User: I have a 74-residue minibinder designed against Csm2, a CRISPR system Cms protein from Bacillaceae.

Target: MSNAVLKSDYLKNGYFDENMKPKKEIYIEWAQYIADEFAKQGVTRAALRRFYGQVKGLQPLLKNENLFMEHKHRLYPINPLANYQYNREENGLPYIFVQFFEKNLKEAEKSHLHFQAFIDHFQSIIAYFRGK

Starting design: MSEEAMQAIIAQYQRELAEKGITEVKAEIHLFDRVFRRYVAEHGDGSETEDELEAMLDNLFVYAYEEGYLPGFQ

Co-folded model of the target and the binder:
């Protein structure tokens, strides 16, 4: 497989519908899609758990909008961390893993509700993940 | 891992990076991994699983990045 990329419509128009309710897709279709692509490209369950832990570990600092505005910069290193993993000579994670975080963190940094939607989406991905 | 341990690892990484003249991103990353693992081998009790080591390395990377020790990775 050459340089796989995520479909252009993944996360189109963000996490929320026109009524500001979380889209079903972040729990189901998009979560299943990402889980399948990650398994296909060799992302391991251990790597998913580590990155989920990095994101989830920020939840106490991002639990309401005031705290979110004060601490949202703590999300920023997750993109460099994904790039670090992609650039490793051994056991490197695939490019779509970097792309996943680029797209999701762009949404997650908007508000504490977007961050919570990202957590829900990430949890759903892990729930559907059938890779090694 | 303590802040003191992380600072020691980063300092050793920076010394070796300069001493060896490494400038390629993948080689810098490889060195960072090696310095970390060597430190844990020397100072740990040997009970860490590979998953635990990877989690510790991720935390070390985030710390180093946030503190401004890794400008070349961005």
């Amino acid at each position: 497989m050459s340089n796989a990329v995520l479909k252009s419509d993944y996360l189109k128009n963000g996490y929320f519908d026109e009524n500001m309710k979380p889209k079903k897709e972040i729990y189901i279709e998009w979560a299943q899609y990402i889980a399948d692509e990650f398994a296909k490209q060799g992302v391991t369950r251990a790597a998913l758990r580590r990155f989920y832990g990095q994101v989830k570990g920020l939840q106490p600092l991002l639990k309401n909008e005031n705290l979110f505005m004060e601490h949202k910069h703590r999300l920023y290193p997750i993109n460099p961390l994904a790039n670090y993993q992609y650039n490793r000579e051994e056991n490197g994670l695939p490019y779509i893993f970097v792309q996943f975080f680029e797209k999701n963190l762009k949404e997650a940094e908007k508000s504490h509700l977007h961050f919570q939607a990202f957590i829900d989406h990430f949890q759903s991905i892990i729930a559907y993940f059938r890779g090694k | 891992m303590s802040e003191e341990a992380m600072q020691a690892i980063i300092a050793q990484y920076q010394r070796e990076l300069a001493e060896k003249g490494i400038t390629e991103v993948k080689a810098e990353i490889h060195l960072f991994d090696r310095v970390f693992r060597r430190y844990v081998a020397e100072h740990g009790d040997g009970s860490e699983t590979e998953d635990e080591l990877e989690a510790m390395l991720d935390n070390l990377f985030v710390y180093a990045y946030e503190e401004g020790y890794l400008p070349g990775f961005q």

How does the binder sit?

Model: Its second and third helices lie against a mostly helical patch. Binder Ile29, Phe32, Leu57 and Phe61 gather around target Tyr84, while binder Tyr65 covers target Pro77 and Pro80. Binder Asp33, Glu54 and Asp58 form salt bridges with a pair of target arginines, Arg50 and Arg88. All structures and binding changes here are computed predictions, not measurements.

User: Tell me whether p.His30Arg/p.Phe61Ile affects how the binder binds the target.

Model: It seems to: predicted binding improves, and this mutant becomes the parent sequence. Binder His30 only grazes target Glu89, whereas the longer, positive arginine forms a salt bridge with it. Ile61 keeps target Leu81 and Tyr84 but gives up Pro80, which binder Leu70 now meets. The new charge pair may help, but neither edit can be credited separately.

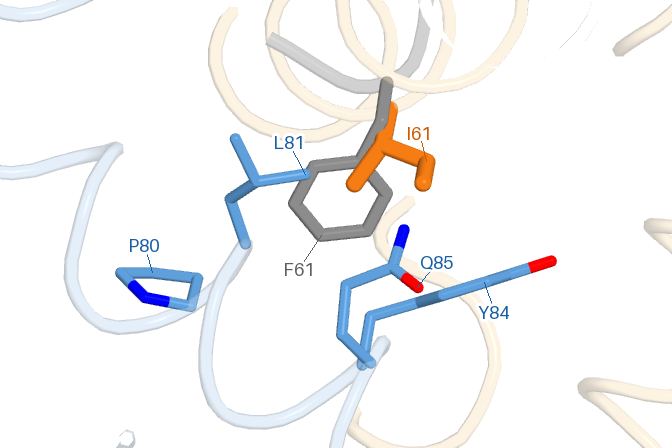
The p.Phe61Ile edit, with the old side chain gray, the new one orange, and target Pro80, Leu81, Tyr84 and Gln85 blue. Here and below, any dashes link polar atoms that lie close in one sampled model; the discussion ignores those that don't recur across predictions.

User: Does p.Ile61Phe/p.Tyr65Trp reduce the binder's affinity?

Model: No, predicted affinity seems steady, so the parent sequence stays. Phe61 regains target Pro80, and the broader Trp65 ring adds target Tyr76. Elsewhere, binder Val25, Leu70 and Pro71 lose their contacts, which may offset the gains.

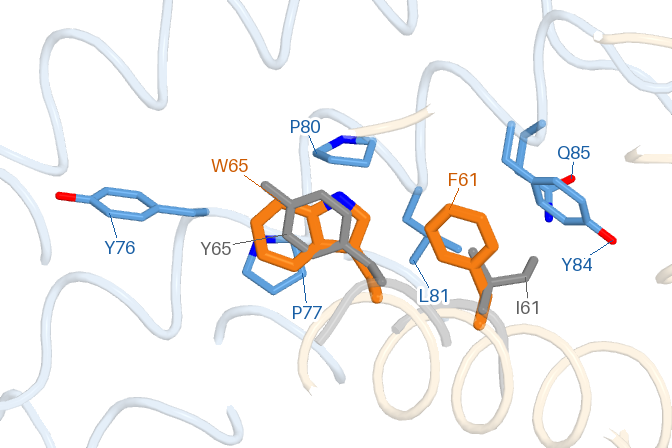
The p.Ile61Phe/p.Tyr65Trp edits beside target Tyr76, Pro77, Pro80, Leu81 and Tyr84.

User: Does p.Ile29Ala/p.Ala55Asp make the binder stick better?

Model: No, it makes modelled binding worse. Ala29 keeps target Tyr84 and Asn87 but no longer reaches Arg88. Asp55, like the alanine before it, only brushes target Arg50, so its charge earns no salt bridge. Binder Asp33 also loses a hydrogen bond to target Tyr84. Either edit could be responsible.

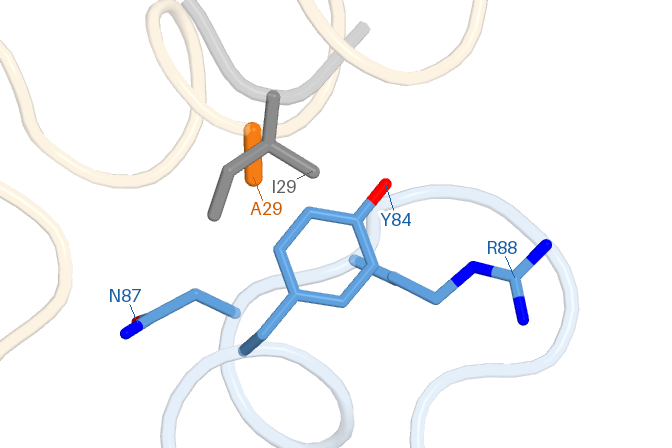
The p.Ile29Ala edit beside target Tyr84, Asn87 and Arg88.

User: Tell me whether p.Ile29Ala/p.Tyr65Trp affects binding.

Model: It seems to: predicted binding weakens. Ala29 touches target Tyr84 and makes a backbone hydrogen bond to it, but loses the isoleucine's contacts with Asn87 and Arg88. Trp65 covers only the same target prolines as tyrosine, perhaps offering little in return.

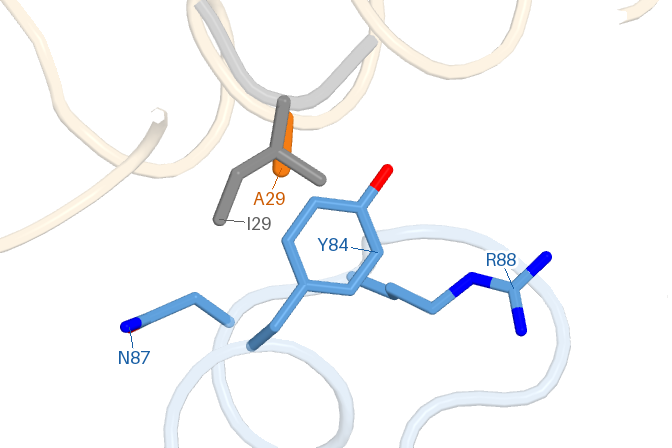
The p.Ile29Ala edit with target Tyr84, Asn87 and Arg88.

User: Does p.Ile29Ala/p.Ile61Phe reduce affinity?

Model: No, computed affinity increases, and this mutant becomes the parent sequence, with Arg30 retained. Ala29 gives up target Arg88 but keeps Tyr84 and Asn87, while Phe61 adds target Pro80 to Leu81 and Tyr84. Binder Lys26 and Leu57 also settle against target Asn87 and Tyr84, respectively. Both earlier Ala29 mutants carry Ile61, so the small side chain may work best with the aromatic one at 61.

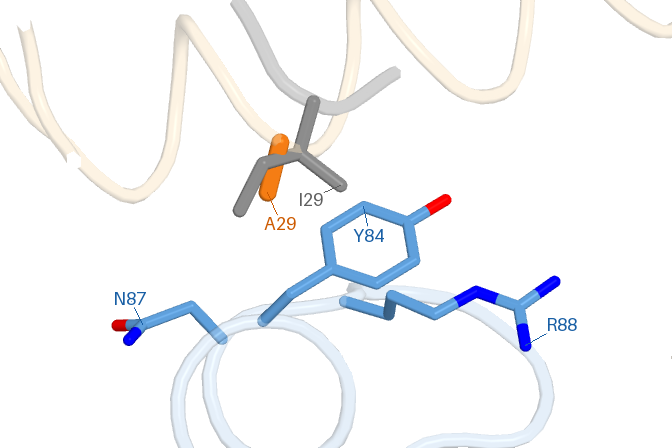
Target Tyr84, Asn87 and Arg88 around the p.Ile29Ala edit.

User: Does p.Ala29Phe/p.Tyr65Trp make the binder stick better?

Model: No, it makes predicted binding much worse. Phe29 meets target Tyr84 and Asn87 just as alanine does, and Trp65 adds target Tyr76, but binder Val25 and Phe73 lose their contacts. A bulky ring at 29 may crowd its neighbours, though this mutant alone cannot separate the edits.

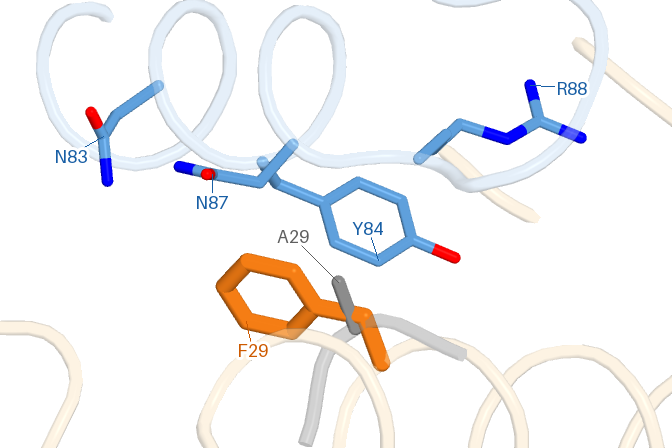
The p.Ala29Phe edit beside target Asn83, Tyr84, Asn87 and Arg88.

User: Tell me whether p.Lys26Asn/p.Glu66Asp affects binding.

Model: It appears to: modelled binding weakens. Asn26 keeps the lysine's contacts with target Asn87, adds a hydrogen bond to its backbone and touches target Glu89. Asp66, a carbon shorter than glutamate, loses the salt bridge to target Arg74 and most of its contact with Pro77. That lost reach may outweigh the gains.

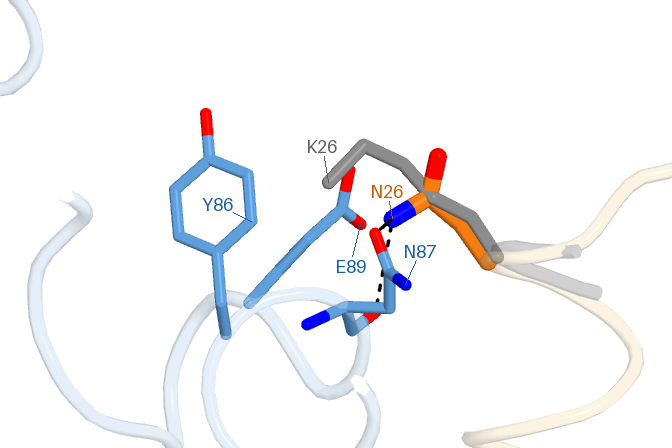
The p.Lys26Asn edit beside target Tyr86, Asn87 and Glu89.

User: Does p.Asp33Glu reduce affinity?

Model: Yes, predicted affinity decreases. Either acid forms a salt bridge with target Arg88, but binder Arg30 stops resting against target Glu89. The longer side chain may shift the local fit, suggesting that length matters as well as charge.

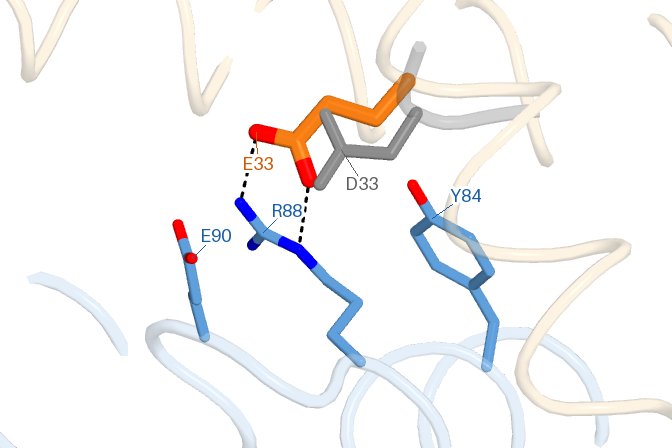
The p.Asp33Glu edit beside target Tyr84, Arg88 and Glu90.

User: Does p.Tyr65Thr make the binder hold on more tightly?

Model: No, computed binding is far worse. Tyrosine spans target Pro77 and Pro80, while threonine reaches only Pro77. Aromatic faces stack well on proline rings, and a small, branched side chain probably cannot replace that cover.

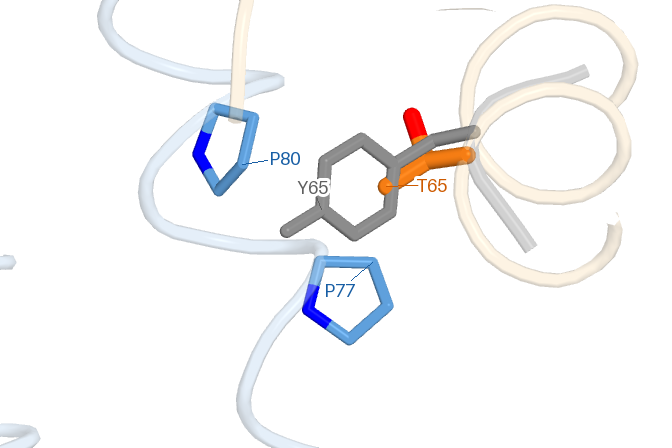
The p.Tyr65Thr edit beside target Pro77 and Pro80.

User: Tell me whether p.Asp33Glu/p.Glu48Leu affects binding.

Model: It seems to: predicted binding weakens sharply. In the parent sequence, Asp33 pairs with target Arg88, and Glu48 sits in a binder loop with no consistent target contact. The mutant cannot be placed reliably, so contacts cannot explain the drop. Since p.Asp33Glu alone costs less, the loop edit probably adds to the harm.

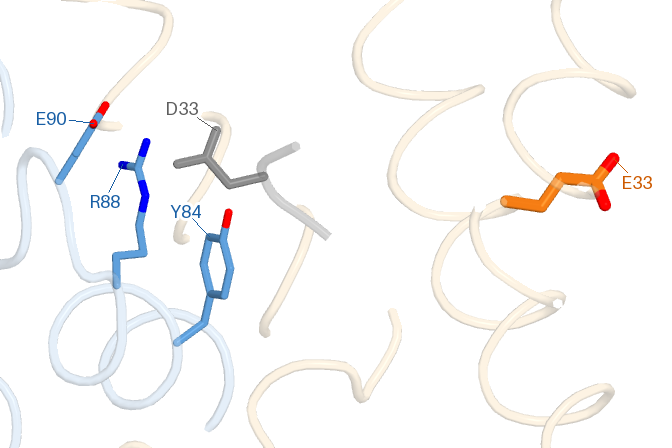
The p.Asp33Glu edit, with the mutant laid onto the parent sequence's pose, beside target Tyr84, Arg88 and Glu90.

User: Does p.Ala29Gln/p.Glu66Leu reduce affinity?

Model: Yes, modelled affinity falls steeply. Gln29 keeps target Tyr84 but loses Asn87, as do binder Val25 and Lys26. Leu66 still touches target Pro77 but has no charge to pair with Arg74, and the salt bridge from binder Glu54 to target Arg50 also goes. Both edits could contribute.

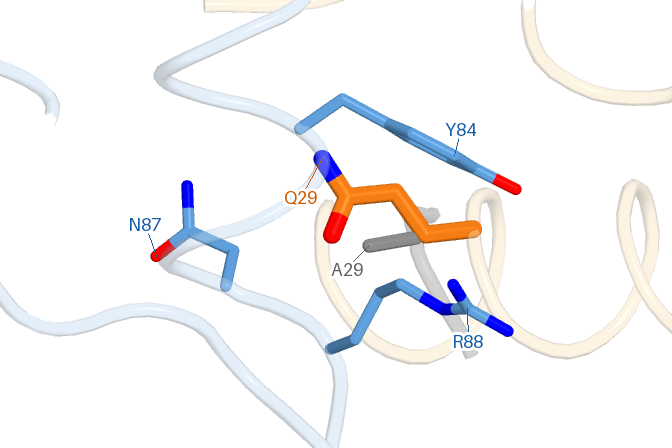
The p.Ala29Gln edit beside target Tyr84, Asn87 and Arg88.

User: Does p.Leu57Phe make the binder stick better?

Model: No, it makes predicted binding far worse. Both side chains lie against target Tyr84, but with phenylalanine, binder Asp33 loses its salt bridge to target Arg88. The larger, rigid ring may disturb that nearby pairing.

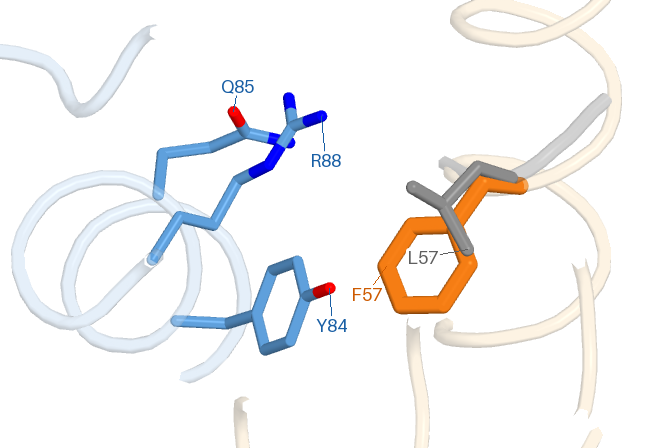
The p.Leu57Phe edit beside target Tyr84, Gln85 and Arg88.

User: Tell me whether p.Phe73Ile affects binding.

Model: It seems to: computed binding weakens greatly. Phe73, in a binder loop, rests on target Tyr84. Isoleucine keeps that contact and adds target Pro80 and Asn83, while binder Gly72 gains a backbone hydrogen bond to target Asn87. These contacts do not explain the loss, though ring-to-ring packing may matter.

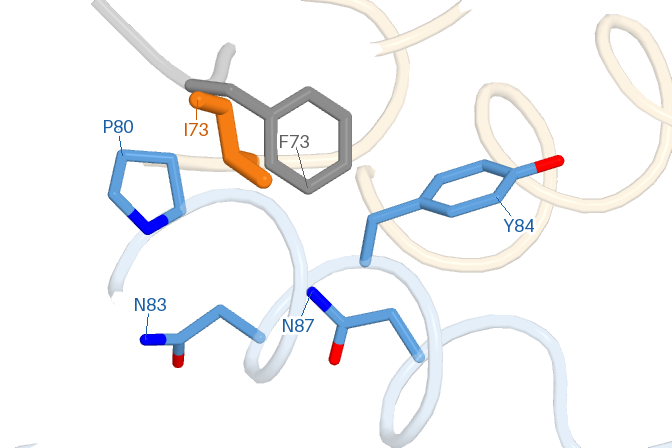
The p.Phe73Ile edit beside target Pro80, Asn83, Tyr84 and Asn87.

User: Does p.Ala29Trp/p.Asp58Trp reduce affinity?

Model: Yes, predicted affinity drops sharply, and no dependable bound arrangement emerges. In the parent sequence, Ala29 sits against target Tyr84 and Asn87, while Asp58 pairs with target Arg50, touches Leu81 and hydrogen-bonds to Gln85. The tryptophans remove that charge and plausibly overfill both sites, but their separate effects are unknown.

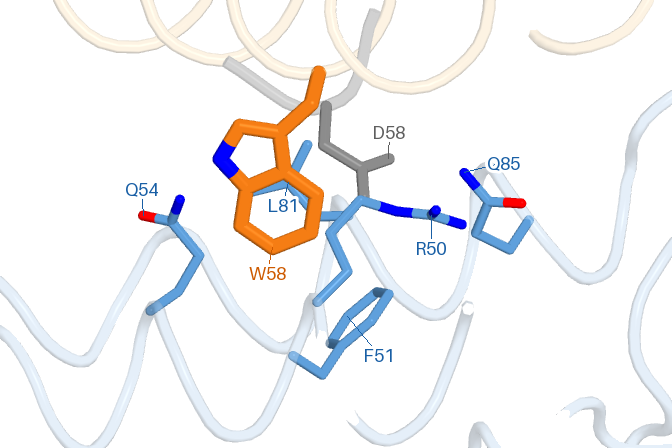
The p.Asp58Trp edit beside target Arg50, Phe51, Gln54, Leu81 and Gln85.

User: Does p.Val62Thr make the binder stick better?

Model: No, it makes modelled binding worse. Valine sits against target Pro77, whereas threonine only skims Pro77 and Leu81. The shapes are similar, so replacing a methyl with a hydroxyl probably suits this nonpolar patch poorly.

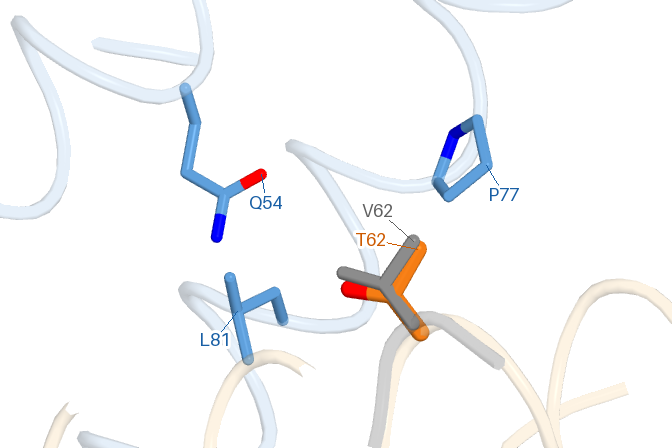
The p.Val62Thr edit beside target Gln54, Pro77 and Leu81.

User: Tell me whether p.Tyr65Trp alone affects binding.

Model: It seems to: predicted binding improves, and this mutant becomes the parent sequence. Tryptophan keeps target Pro77 and Pro80 and extends to Tyr76, so broader aromatic cover probably explains the gain. The earlier Trp65 mutants differ from this one at binder position 29 or 61, which apparently masks or prevents the benefit.

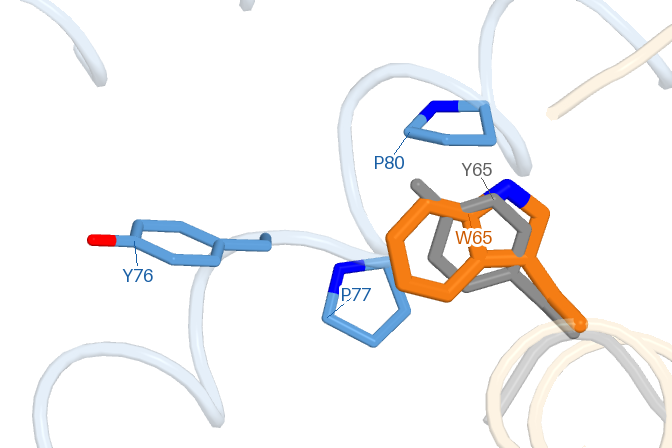
The p.Tyr65Trp edit beside target Tyr76, Pro77 and Pro80.

User: Does p.Phe73Leu reduce affinity?

Model: Yes, computed affinity decreases greatly. Phenylalanine lies against target Tyr84, while leucine makes no lasting target contact. Together with the isoleucine result, this suggests that the position needs an aromatic ring and that hydrophobicity alone is not enough.

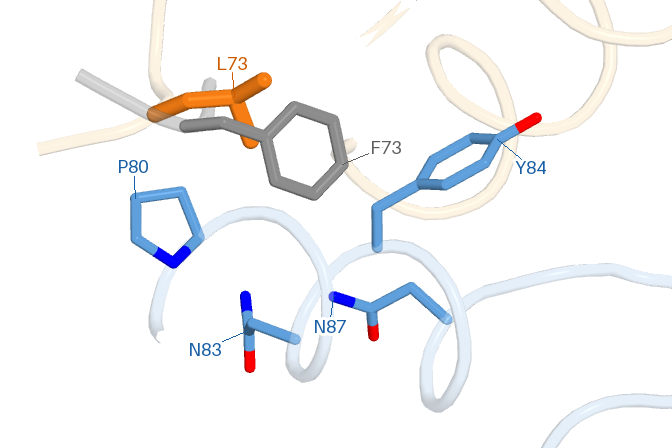
The p.Phe73Leu edit beside target Pro80, Asn83, Tyr84 and Asn87.

User: Which design comes out best overall?

Model: The one carrying p.Ile29Ala/p.His30Arg/p.Tyr65Trp, with Phe61 restored. It is predicted to bind far better than the starting design, and its interface is modelled with confidence.

Final design: MSEEAMQAIIAQYQRELAEKGITEVKAEARLFDRVFRRYVAEHGDGSETEDELEAMLDNLFVYAWEEGYLPGFQ

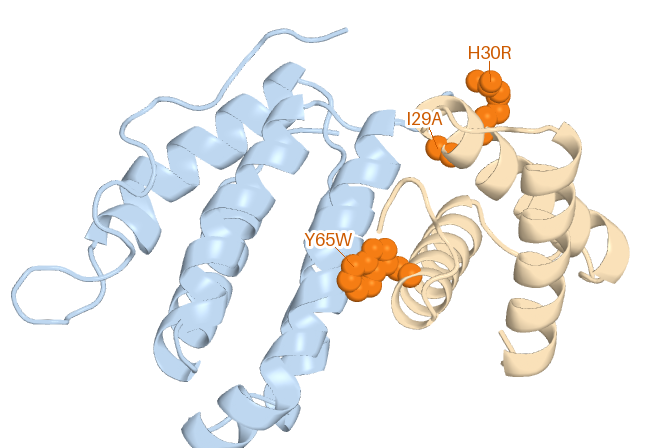
The whole final complex, with the target pale blue, the binder pale orange and the side chains that differ from the start as orange spheres.

User: What does this target want from a binder?

Model: The predictions favor a closely fitted nonpolar cluster around target Tyr84, made of binder Ala29, Phe32, Leu57, Phe61 and Phe73. With the rest of the final sequence held fixed, alanine at 29 does better than isoleucine and far better than phenylalanine, and phenylalanine at 61 does better than isoleucine. Next to this cluster, they favor binder Trp65 across target Tyr76, Pro77 and Pro80, with nonpolar binder Val62 alongside.

They also favor acids of suitable length facing the target's arginines: binder Asp33 to Arg88, Glu54 to Arg50 and Arg88, Asp58 to Arg50, and Glu66 to Arg74. Of these, only Asp33 is edited on its own. Binder Arg30 is carried along, but its effect is never isolated and it is not among the final contacts.

The predictions argue against extra bulk at binder positions 29 and 57, aliphatic replacements at 73, a small side chain at 65, a polar one at 62 and a longer acid at 33. Mutants that shorten or remove the acid at 66, or remove it at 48 or 58, also fare worse, although each carries a second edit.